The target is an ImmA/IrrE family metallo-endopeptidase from Bacillales. Its binding site combines an exposed strand, a neighboring helix rich in phenylalanine, and further helices bearing aromatic and charged side chains.

Target sequence: MSDRIGKIIKFFEYMNPNIHISVYRSSQDPGVRSFLSFFGAEGAASLNLDTGAVDISINDDVFRKAMIYEELGHALQYHRDGHVDVGSIDYFRREIEVAECLIERASNDRLKLSEDEIKQTEINIKIYQDKLRNLEG

The starting design is an 88-residue minibinder: ETEAERAVRGVRRRYGDVDPDELRRMFDRHFDRDERLLALGDDPEVRRLRRESTRAFLSALARRLFPDGNAPFFHFRSEEALEAFFGN

The two are predicted to dock like this:
């Protein structure tokens, strides 16, 4: 049985040796599932301001490809731009950027996502665009 | 080990500044409030009040866990969860 999440993480680390991530999986840490469930989430990425690493927490009971790439996309964003305040203009721009990248890669066959993953990603873009628009004016 | 204790341990492993007793009190207050709402019945108005109570709790938890605005980028399970987190 292959560990698809582990392979994606290893490849990310190989391609990005200067980006430090710490991955916490619900199969290895029961508290991860409970924490994510309180927020209605399956994954999370945050910058550890003490270490500079990006902490990635995931429910790994099911392989959720779009989620994995989304969280790694946020690690790239943290490496590029640093900290961002939740709910700010730049916070929503980061969400839109990652989601649009997923859709682009899916549309040119560089990333195989299910129809449901594509639809949900497109919905999220619209929601985040609405939130960004409300902040800008 | 209770669900609250498990959740506190997971939170502390990620966001370790927060006093575990304070987190437990926050969870206990929320569960107590939700239990009181459940005692009023299961009609649509009670269900709405419980959703609002949960939203308020999650907002308070986020402010306590992420005081510098350093909240995660969450991959939300649903549109409803996403909107609940941002308070809409």
């Amino acid at each position: 049985m292959s560990d698809r999440i582990g392979k994606i993480i290893k490849f990310f680390e190989y391609m990005n040796p200067n980006i430090h991530i710490s991955v916490y999986r619900s199969s290895q840490d029961p508290g991860v599932r409970s924490f994510l469930s309180f927020f209605g989430a399956e994954g999370a990425a945050s910058l550890n301001l003490d270490t500079g690493a990006v902490d990635i927490s995931i429910n790994d009971d099911v392989f959720r490809k779009a989620m994995i790439y989304e969280e790694l996309g946020h690690a790239l964003q943290y490496h590029r731009d640093g900290h961002v305040d939740v709910g700010s203009i730049d916070y929503f721009r980061r969400e839109i950027e990652v989601a649009e990248c997923l859709i682009e890669r899916a549309s040119n066959d560089r990333l195989k996502l299910s129809e449901d993953e594509i639809k949900q990603t497109e919905i999220n873009i619209k929601i985040y665009q609405d939130k960004l628009r409300n902040l800008e004016g | 080990e209770t669900e609250a204790e498990r959740a506190v341990r997971g939170v502390r492993r990620r966001y370790g500044d927060v006093d575990p007793d304070e987190l437990r009190r926050m969870f206990d207050r929320h569960f107590d409030r939700d239990e009181r709402l459940l005692a009023l019945g299961d009609d649509p108005e009670v269900r709405r009040l419980r959703r609002e109570s949960t939203r308020a709790f999650l907002s308070a938890l986020a402010r306590r866990l992420f005081p510098d605005g350093n909240a995660p980028f969450f991959h939300f399970r649903s549109e409803e969860a996403l909107e609940a987190f941002f308070g809409n």

Every structure and binding outcome here is predicted, and none is measured. Each trial swaps binder residues in the template, the best design so far.

## Trial 1: Position 73

F73->W is predicted to bind more weakly. In the binder's strand, F73 pairs its backbone with target A45 and sets its ring among target H74, Y78, V84, Y91, R94 and E95. Tryptophan yields no reliable pose, perhaps because its double ring is too bulky for this pocket.

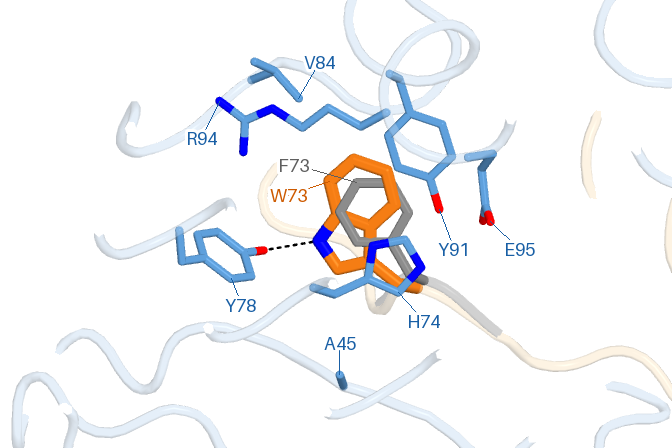
F73->W among target H74, Y78 and Y91, with the old side chain gray, the new one orange and target residues blue. Each close-up shows one of several predicted models, with close polar atoms joined by dashes; only those that persist from model to model count as bonds in the text.

## Trial 2: Position 83

E83->R is predicted to be harmless. This helix 4 residue trades a salt bridge with target K131 for contact with target I127, suggesting that the bridge is dispensable. A tie, like a loss, leaves the template unchanged.

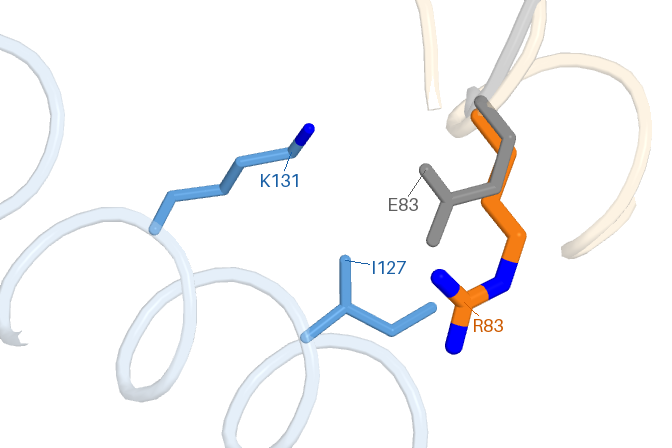
E83->R beside target I127 and K131.

## Trial 3: Position 27

F27->N leaves predicted binding about the same. Asparagine still reaches target F38 from helix 2, so an aromatic ring appears optional here.

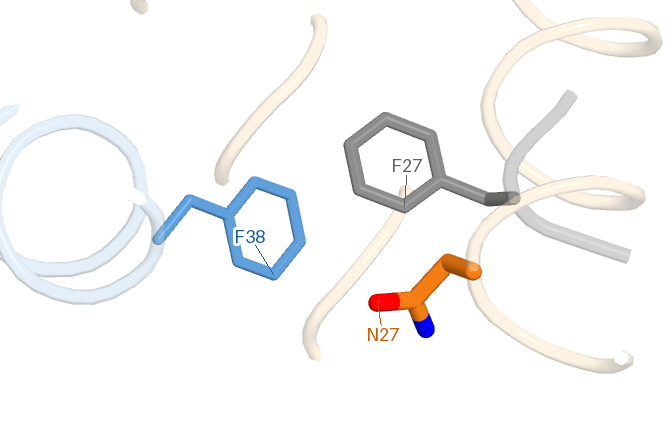
F27->N beside target F38.

## Trial 4: Two loops and helix 4

Together, D68->P, R77->L, E79->Q and F85->V are inferior by the score, and the binder cannot be placed confidently. Leucine cannot keep R77's salt bridge to target E42, and valine offers less surface than F85 to target F39 and V86. Either loss could contribute.

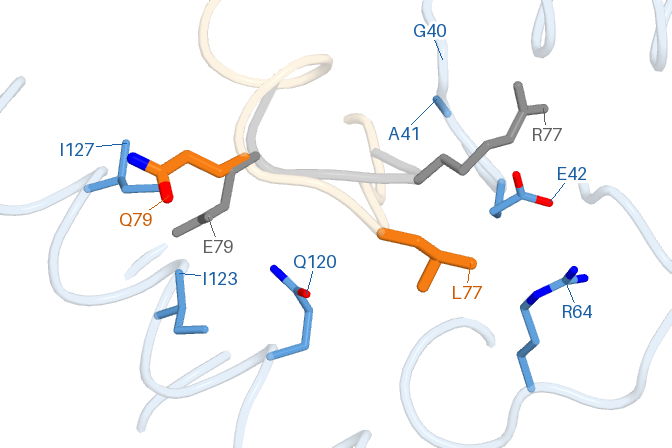
R77->L and E79->Q near target E42, I123 and I127.

## Trial 5: Position 82

L82->V is level with the template by the score. Leucine in helix 4 rests against target I127 and Y128, whereas the shorter valine only grazes them. That packing seems to contribute little.

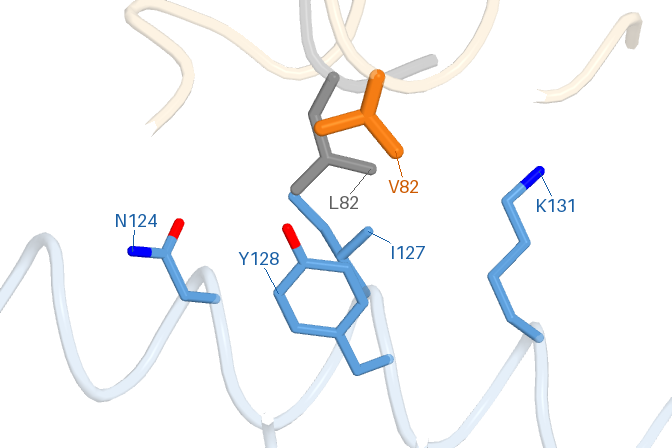
L82->V facing target I127 and Y128.

## Trial 6: The strand and chain ends

With E3->H, F74->H, H75->F and N88->Q, the design is predicted to bind far more weakly. No dependable pose emerges. The end residues had little target contact, making the strand swaps the likelier causes. One puts a polar ring in the hydrophobic patch around target F35 and F39; the other removes H75's hydrogen bond to target E70.

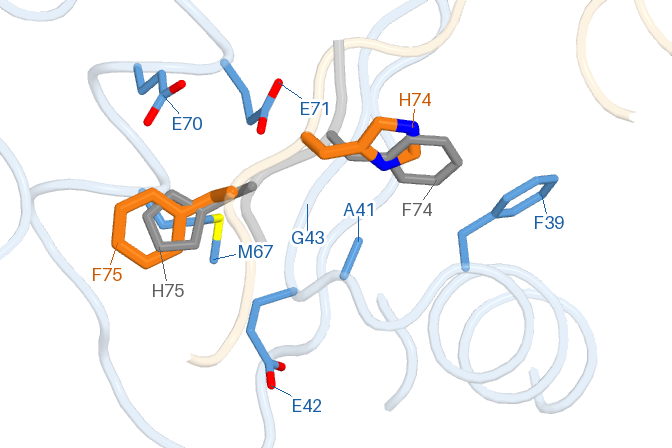
H75->F and F74->H near target F39, M67 and E70.

## Trial 7: Helices 1 and 4

The combination of A7->I, G10->V, R14->L and L82->K is predicted to bind more tightly and becomes the template. In helix 1, I7, V10 and L14 all gain contact with target F35, at the cost of R14's salt bridge to target D29 and hydrogen bond to target S57. K82 adds a hydrogen bond to target N124.

Residues three or four apart share a helical face, so a continuous hydrophobic ridge plausibly explains the gain, though no swap is tested alone.

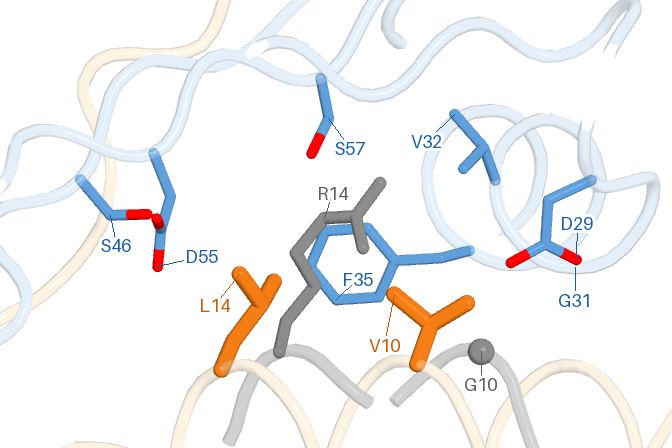
R14->L and G10->V near target D29, G31, F35 and D55.

## Trial 8: Helix 1 and the strand's flanks

V10->L, L14->K, A71->S and S78->Y are jointly predicted to be very harmful. In the template, V10 and L14 meet target F35, A71 meets target V86, and S78 brushes target G40. Crowding or added polarity may spoil these contacts, but the new pose is too uncertain to tell.

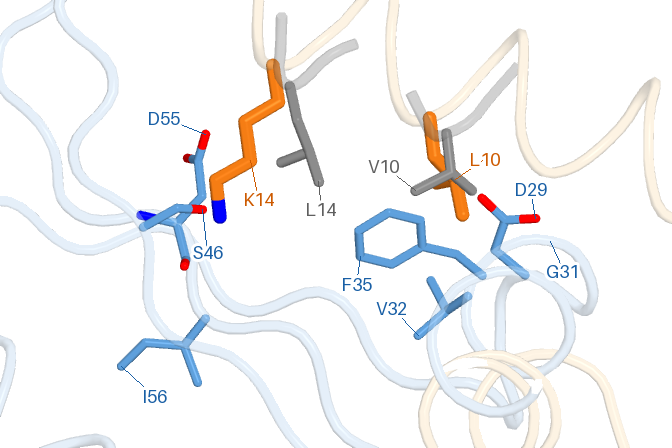
V10->L and L14->K, laid onto the template's pose, near target G31, F35 and D55.

## Trial 9: Positions 6, 58, 74 and 77

A design carrying R6->E, L58->F, F74->M and R77->M is far inferior by the score. It has no trustworthy pose. Flexible methionines replace both F74's flat ring, beside target F35 and F39, and R77's charge, beside target E42. These are plausible causes, though the helix swaps may also matter.

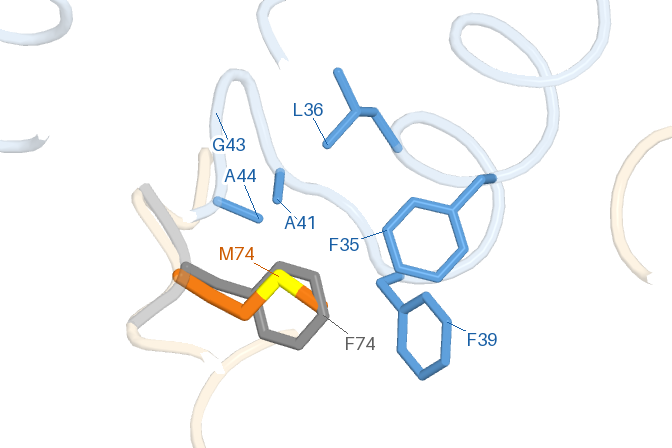
F74->M among target F35, F39, A41 and A44.

## Trial 10: Position 82

K82->F makes little difference to predicted binding. The ring gives up the hydrogen bond to target N124 and adds contacts with target F92 and K131, while binder F86 loses target Y128. These changes may offset one another.

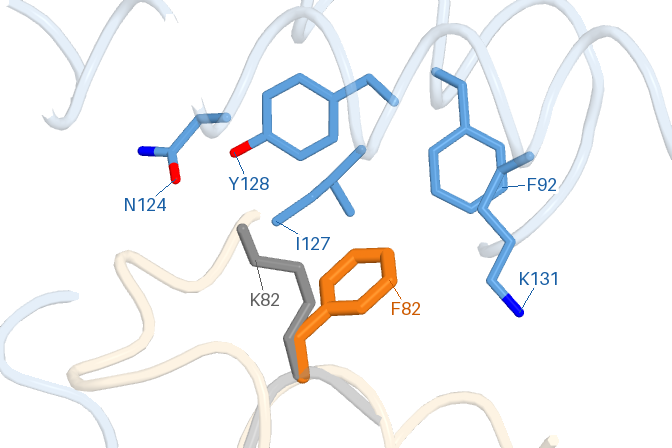
K82->F near target F92, N124 and Y128.

## Trial 11: Positions 6, 74, 77 and 86

Combining R6->Y, F74->L, R77->K and F86->Y is predicted to weaken binding greatly. The complex no longer models reliably, although three swaps are chemically conservative. Leucine may fill F74's patch poorly, lysine may not reproduce R77's bonds to target S37, A41 and E42, and tyrosine adds a hydroxyl where F86 meets several target rings.

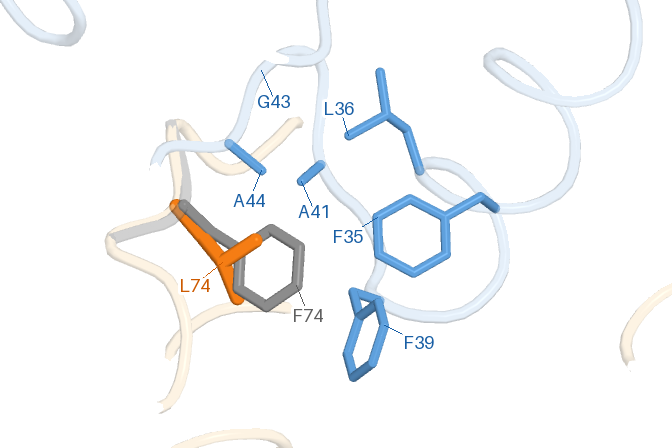
F74->L among target F35, L36 and F39.

## Trial 12: Positions 14, 57, 70 and 73

L14->G, F57->H, N70->F and F73->R are predicted to be harmful as a set. R73 keeps the strand pairing and forms a salt bridge with target E95, but lies near the like charge of target R94. Meanwhile G14 loses target F35, H57 loses target F38, and F70 lacks the hydrogen bond to target L47's backbone. The new bridge apparently cannot repay these costs.

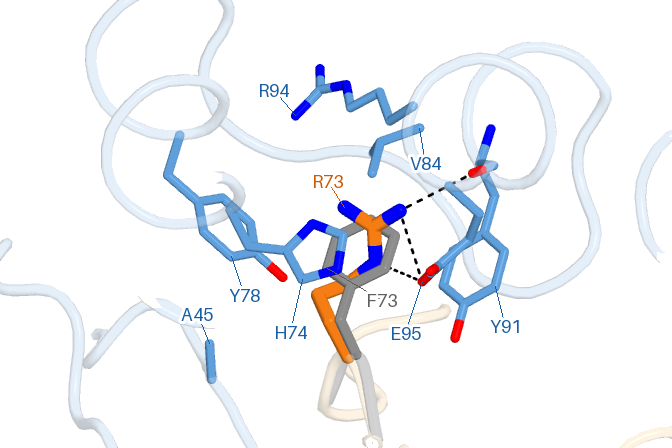
F73->R among target Y91, R94 and E95.

## Trial 13: Position 83

By the score, E83->D is neutral. Glutamate has no lasting target contact in this template, and aspartate only skims target K131, so the interface hardly changes.

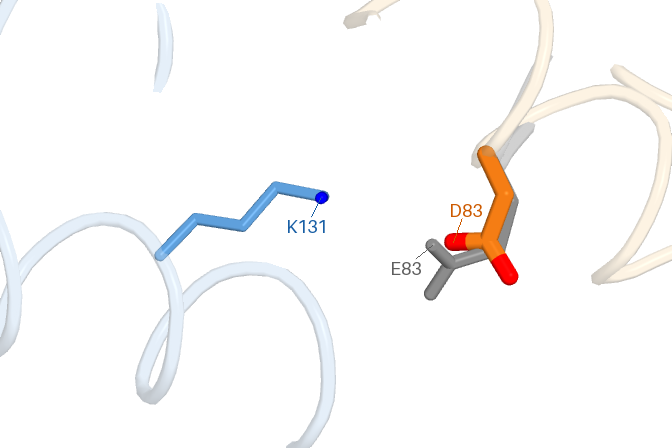
E83->D beside target K131.

## Trial 14: Position 84

A84->L is superior by the score and is carried forward. Neither side chain holds a target contact from this helix 4 position, so direct contacts do not explain the gain. Elsewhere, binder V10, L14 and F31 pick up target V32, Y24 and F38, respectively, possibly through a shift in the binder's own packing.

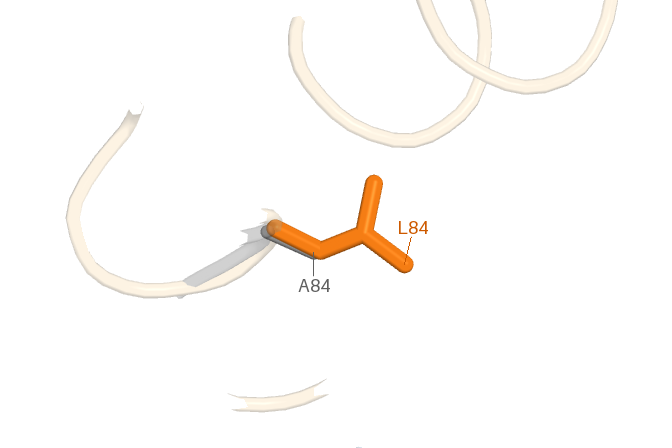
A84->L, with no target residue close enough to draw.

## Trial 15: Position 14

The L14->Y variant is predicted to bind more weakly. Tyrosine keeps target Y24 and D55 and hydrogen-bonds to target S57, but loses target F35. The hydrophobic contact may be worth more than the polar one, although binder R77 and E79 also lose hydrogen bonds.

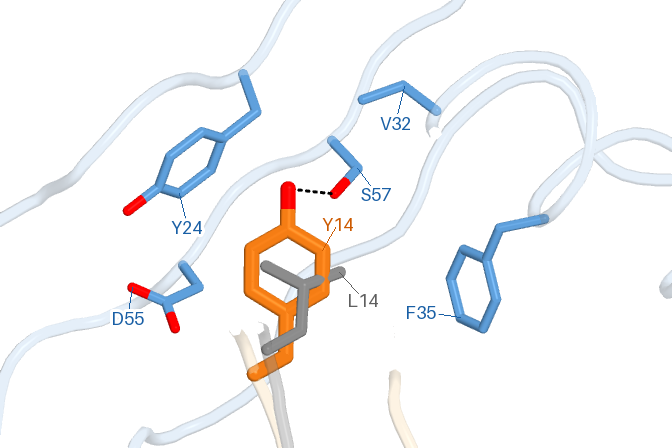
L14->Y near target Y24, F35 and S57.

## Trial 16: The strand and preceding loop

D68->S, G69->T, F74->V and F76->Q together are far inferior by the score, leaving the pose unresolved. Binder D68 and G69 make backbone hydrogen bonds to target H83 and V86, in a loop that may need glycine's flexibility. Valine is also much smaller than F74, whose ring spans target F35, F39, A41 and A44.

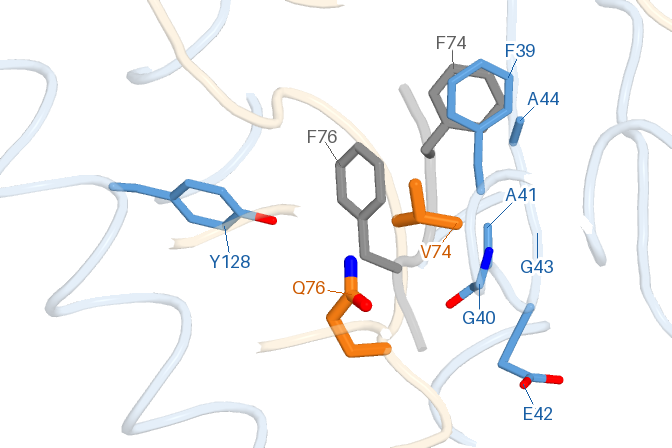
F74->V and F76->Q near target F39, A41 and Y128.

## Trial 17: Position 11

With V11->L, the design is predicted to bind far more tightly, and it becomes the template. Both residues touch target F35 from helix 1, and a few contacts elsewhere disappear. No new partner explains the gain; the longer leucine may simply fit the ring better.

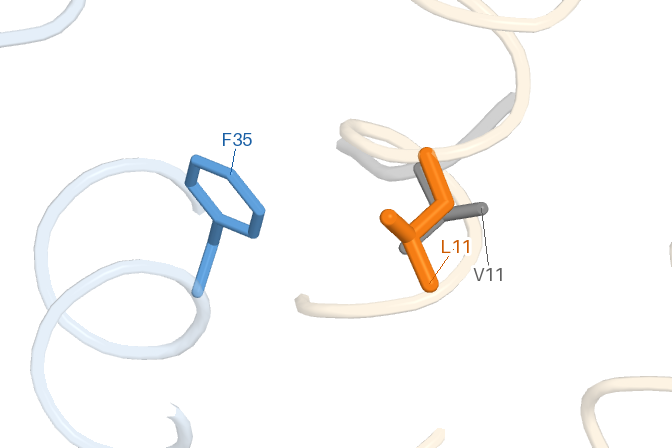
V11->L against target F35.

## Trial 18: Positions 13, 16, 18 and 83

R13->L, G16->P, V18->A and E83->D are collectively predicted to be helpful, and all enter the template. L13 gives up the salt bridge to target D29, stays against target Y24 and gains a backbone hydrogen bond to target N48. P16 newly meets target N48 and D50 and may stiffen the loop after helix 1. Positions 18 and 83 make no persistent target contact, so they seem less likely contributors.

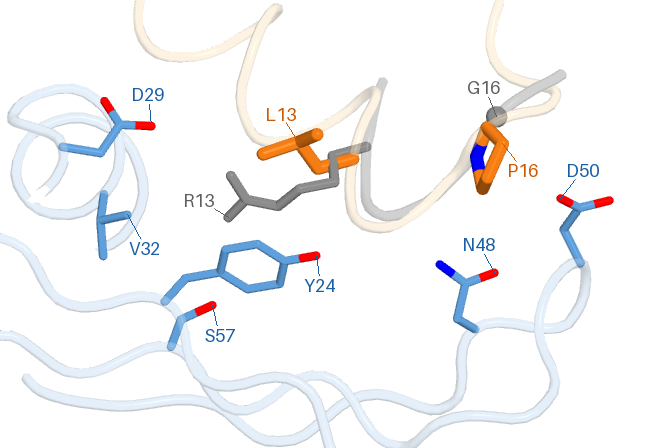
R13->L and G16->P near target Y24, N48 and D50.

## Trial 19: Position 85

F85->L is predicted to be very harmful. Phenylalanine in helix 4 bridges target F39 and V86, whereas leucine holds neither. Binder L13, L14 and P16 also lose contacts, suggesting that the ring helps seat the whole binder.

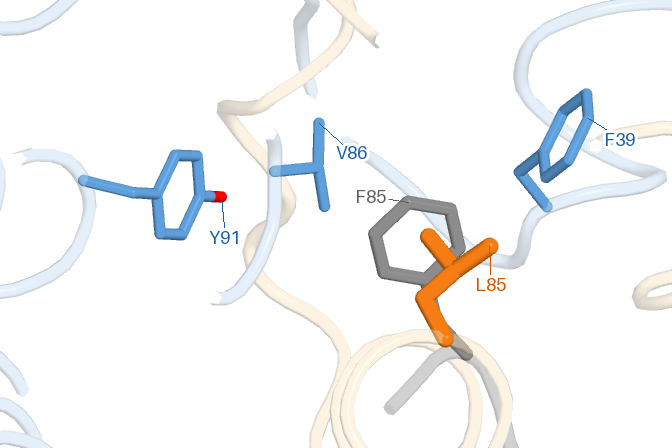
F85->L near target F39, V86 and Y91.

## What the target asks of a binder

The best design is that of trial 18, predicted to bind far more tightly than the start, with a confidently modelled interface. It carries A7->I, G10->V, V11->L, R13->L, R14->L, G16->P, V18->A, L82->K, E83->D and A84->L.

Final sequence: ETEAERIVRVLRLLYPDADPDELRRMFDRHFDRDERLLALGDDPEVRRLRRESTRAFLSALARRLFPDGNAPFFHFRSEEAKDLFFGN

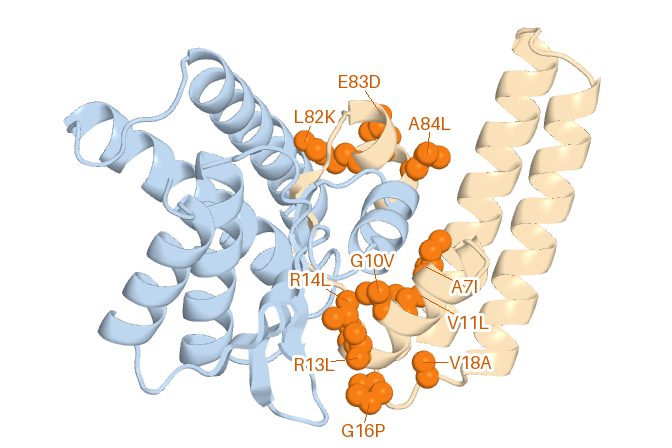
The final complex, with the target pale blue, the binder pale orange and side chains that differ from the start as orange spheres.

The predictions favor a binder strand paired with target E42, G43 and A45, with phenylalanine at binder position 73 in the pocket beside target Y78 and Y91. They favor another phenylalanine at 85, spanning target F39 and V86. On helix 1 they prefer aliphatic side chains around target F35: leucine at 11 and 14, with I7 and V10 supported only as part of a group. Leucine at 84 appears to help indirectly.

Binder F74, H75 and R77 are best retained for their packing and polar bonds, although the evidence comes only from combined swaps. Positions 27, 82 and 83 tolerate the alternatives tried. The predictions disfavor tryptophan at 73, leucine at 85 and tyrosine at 14, and suggest that a new hydrogen bond or salt bridge is a poor trade for a well-fitted hydrophobic contact at this site.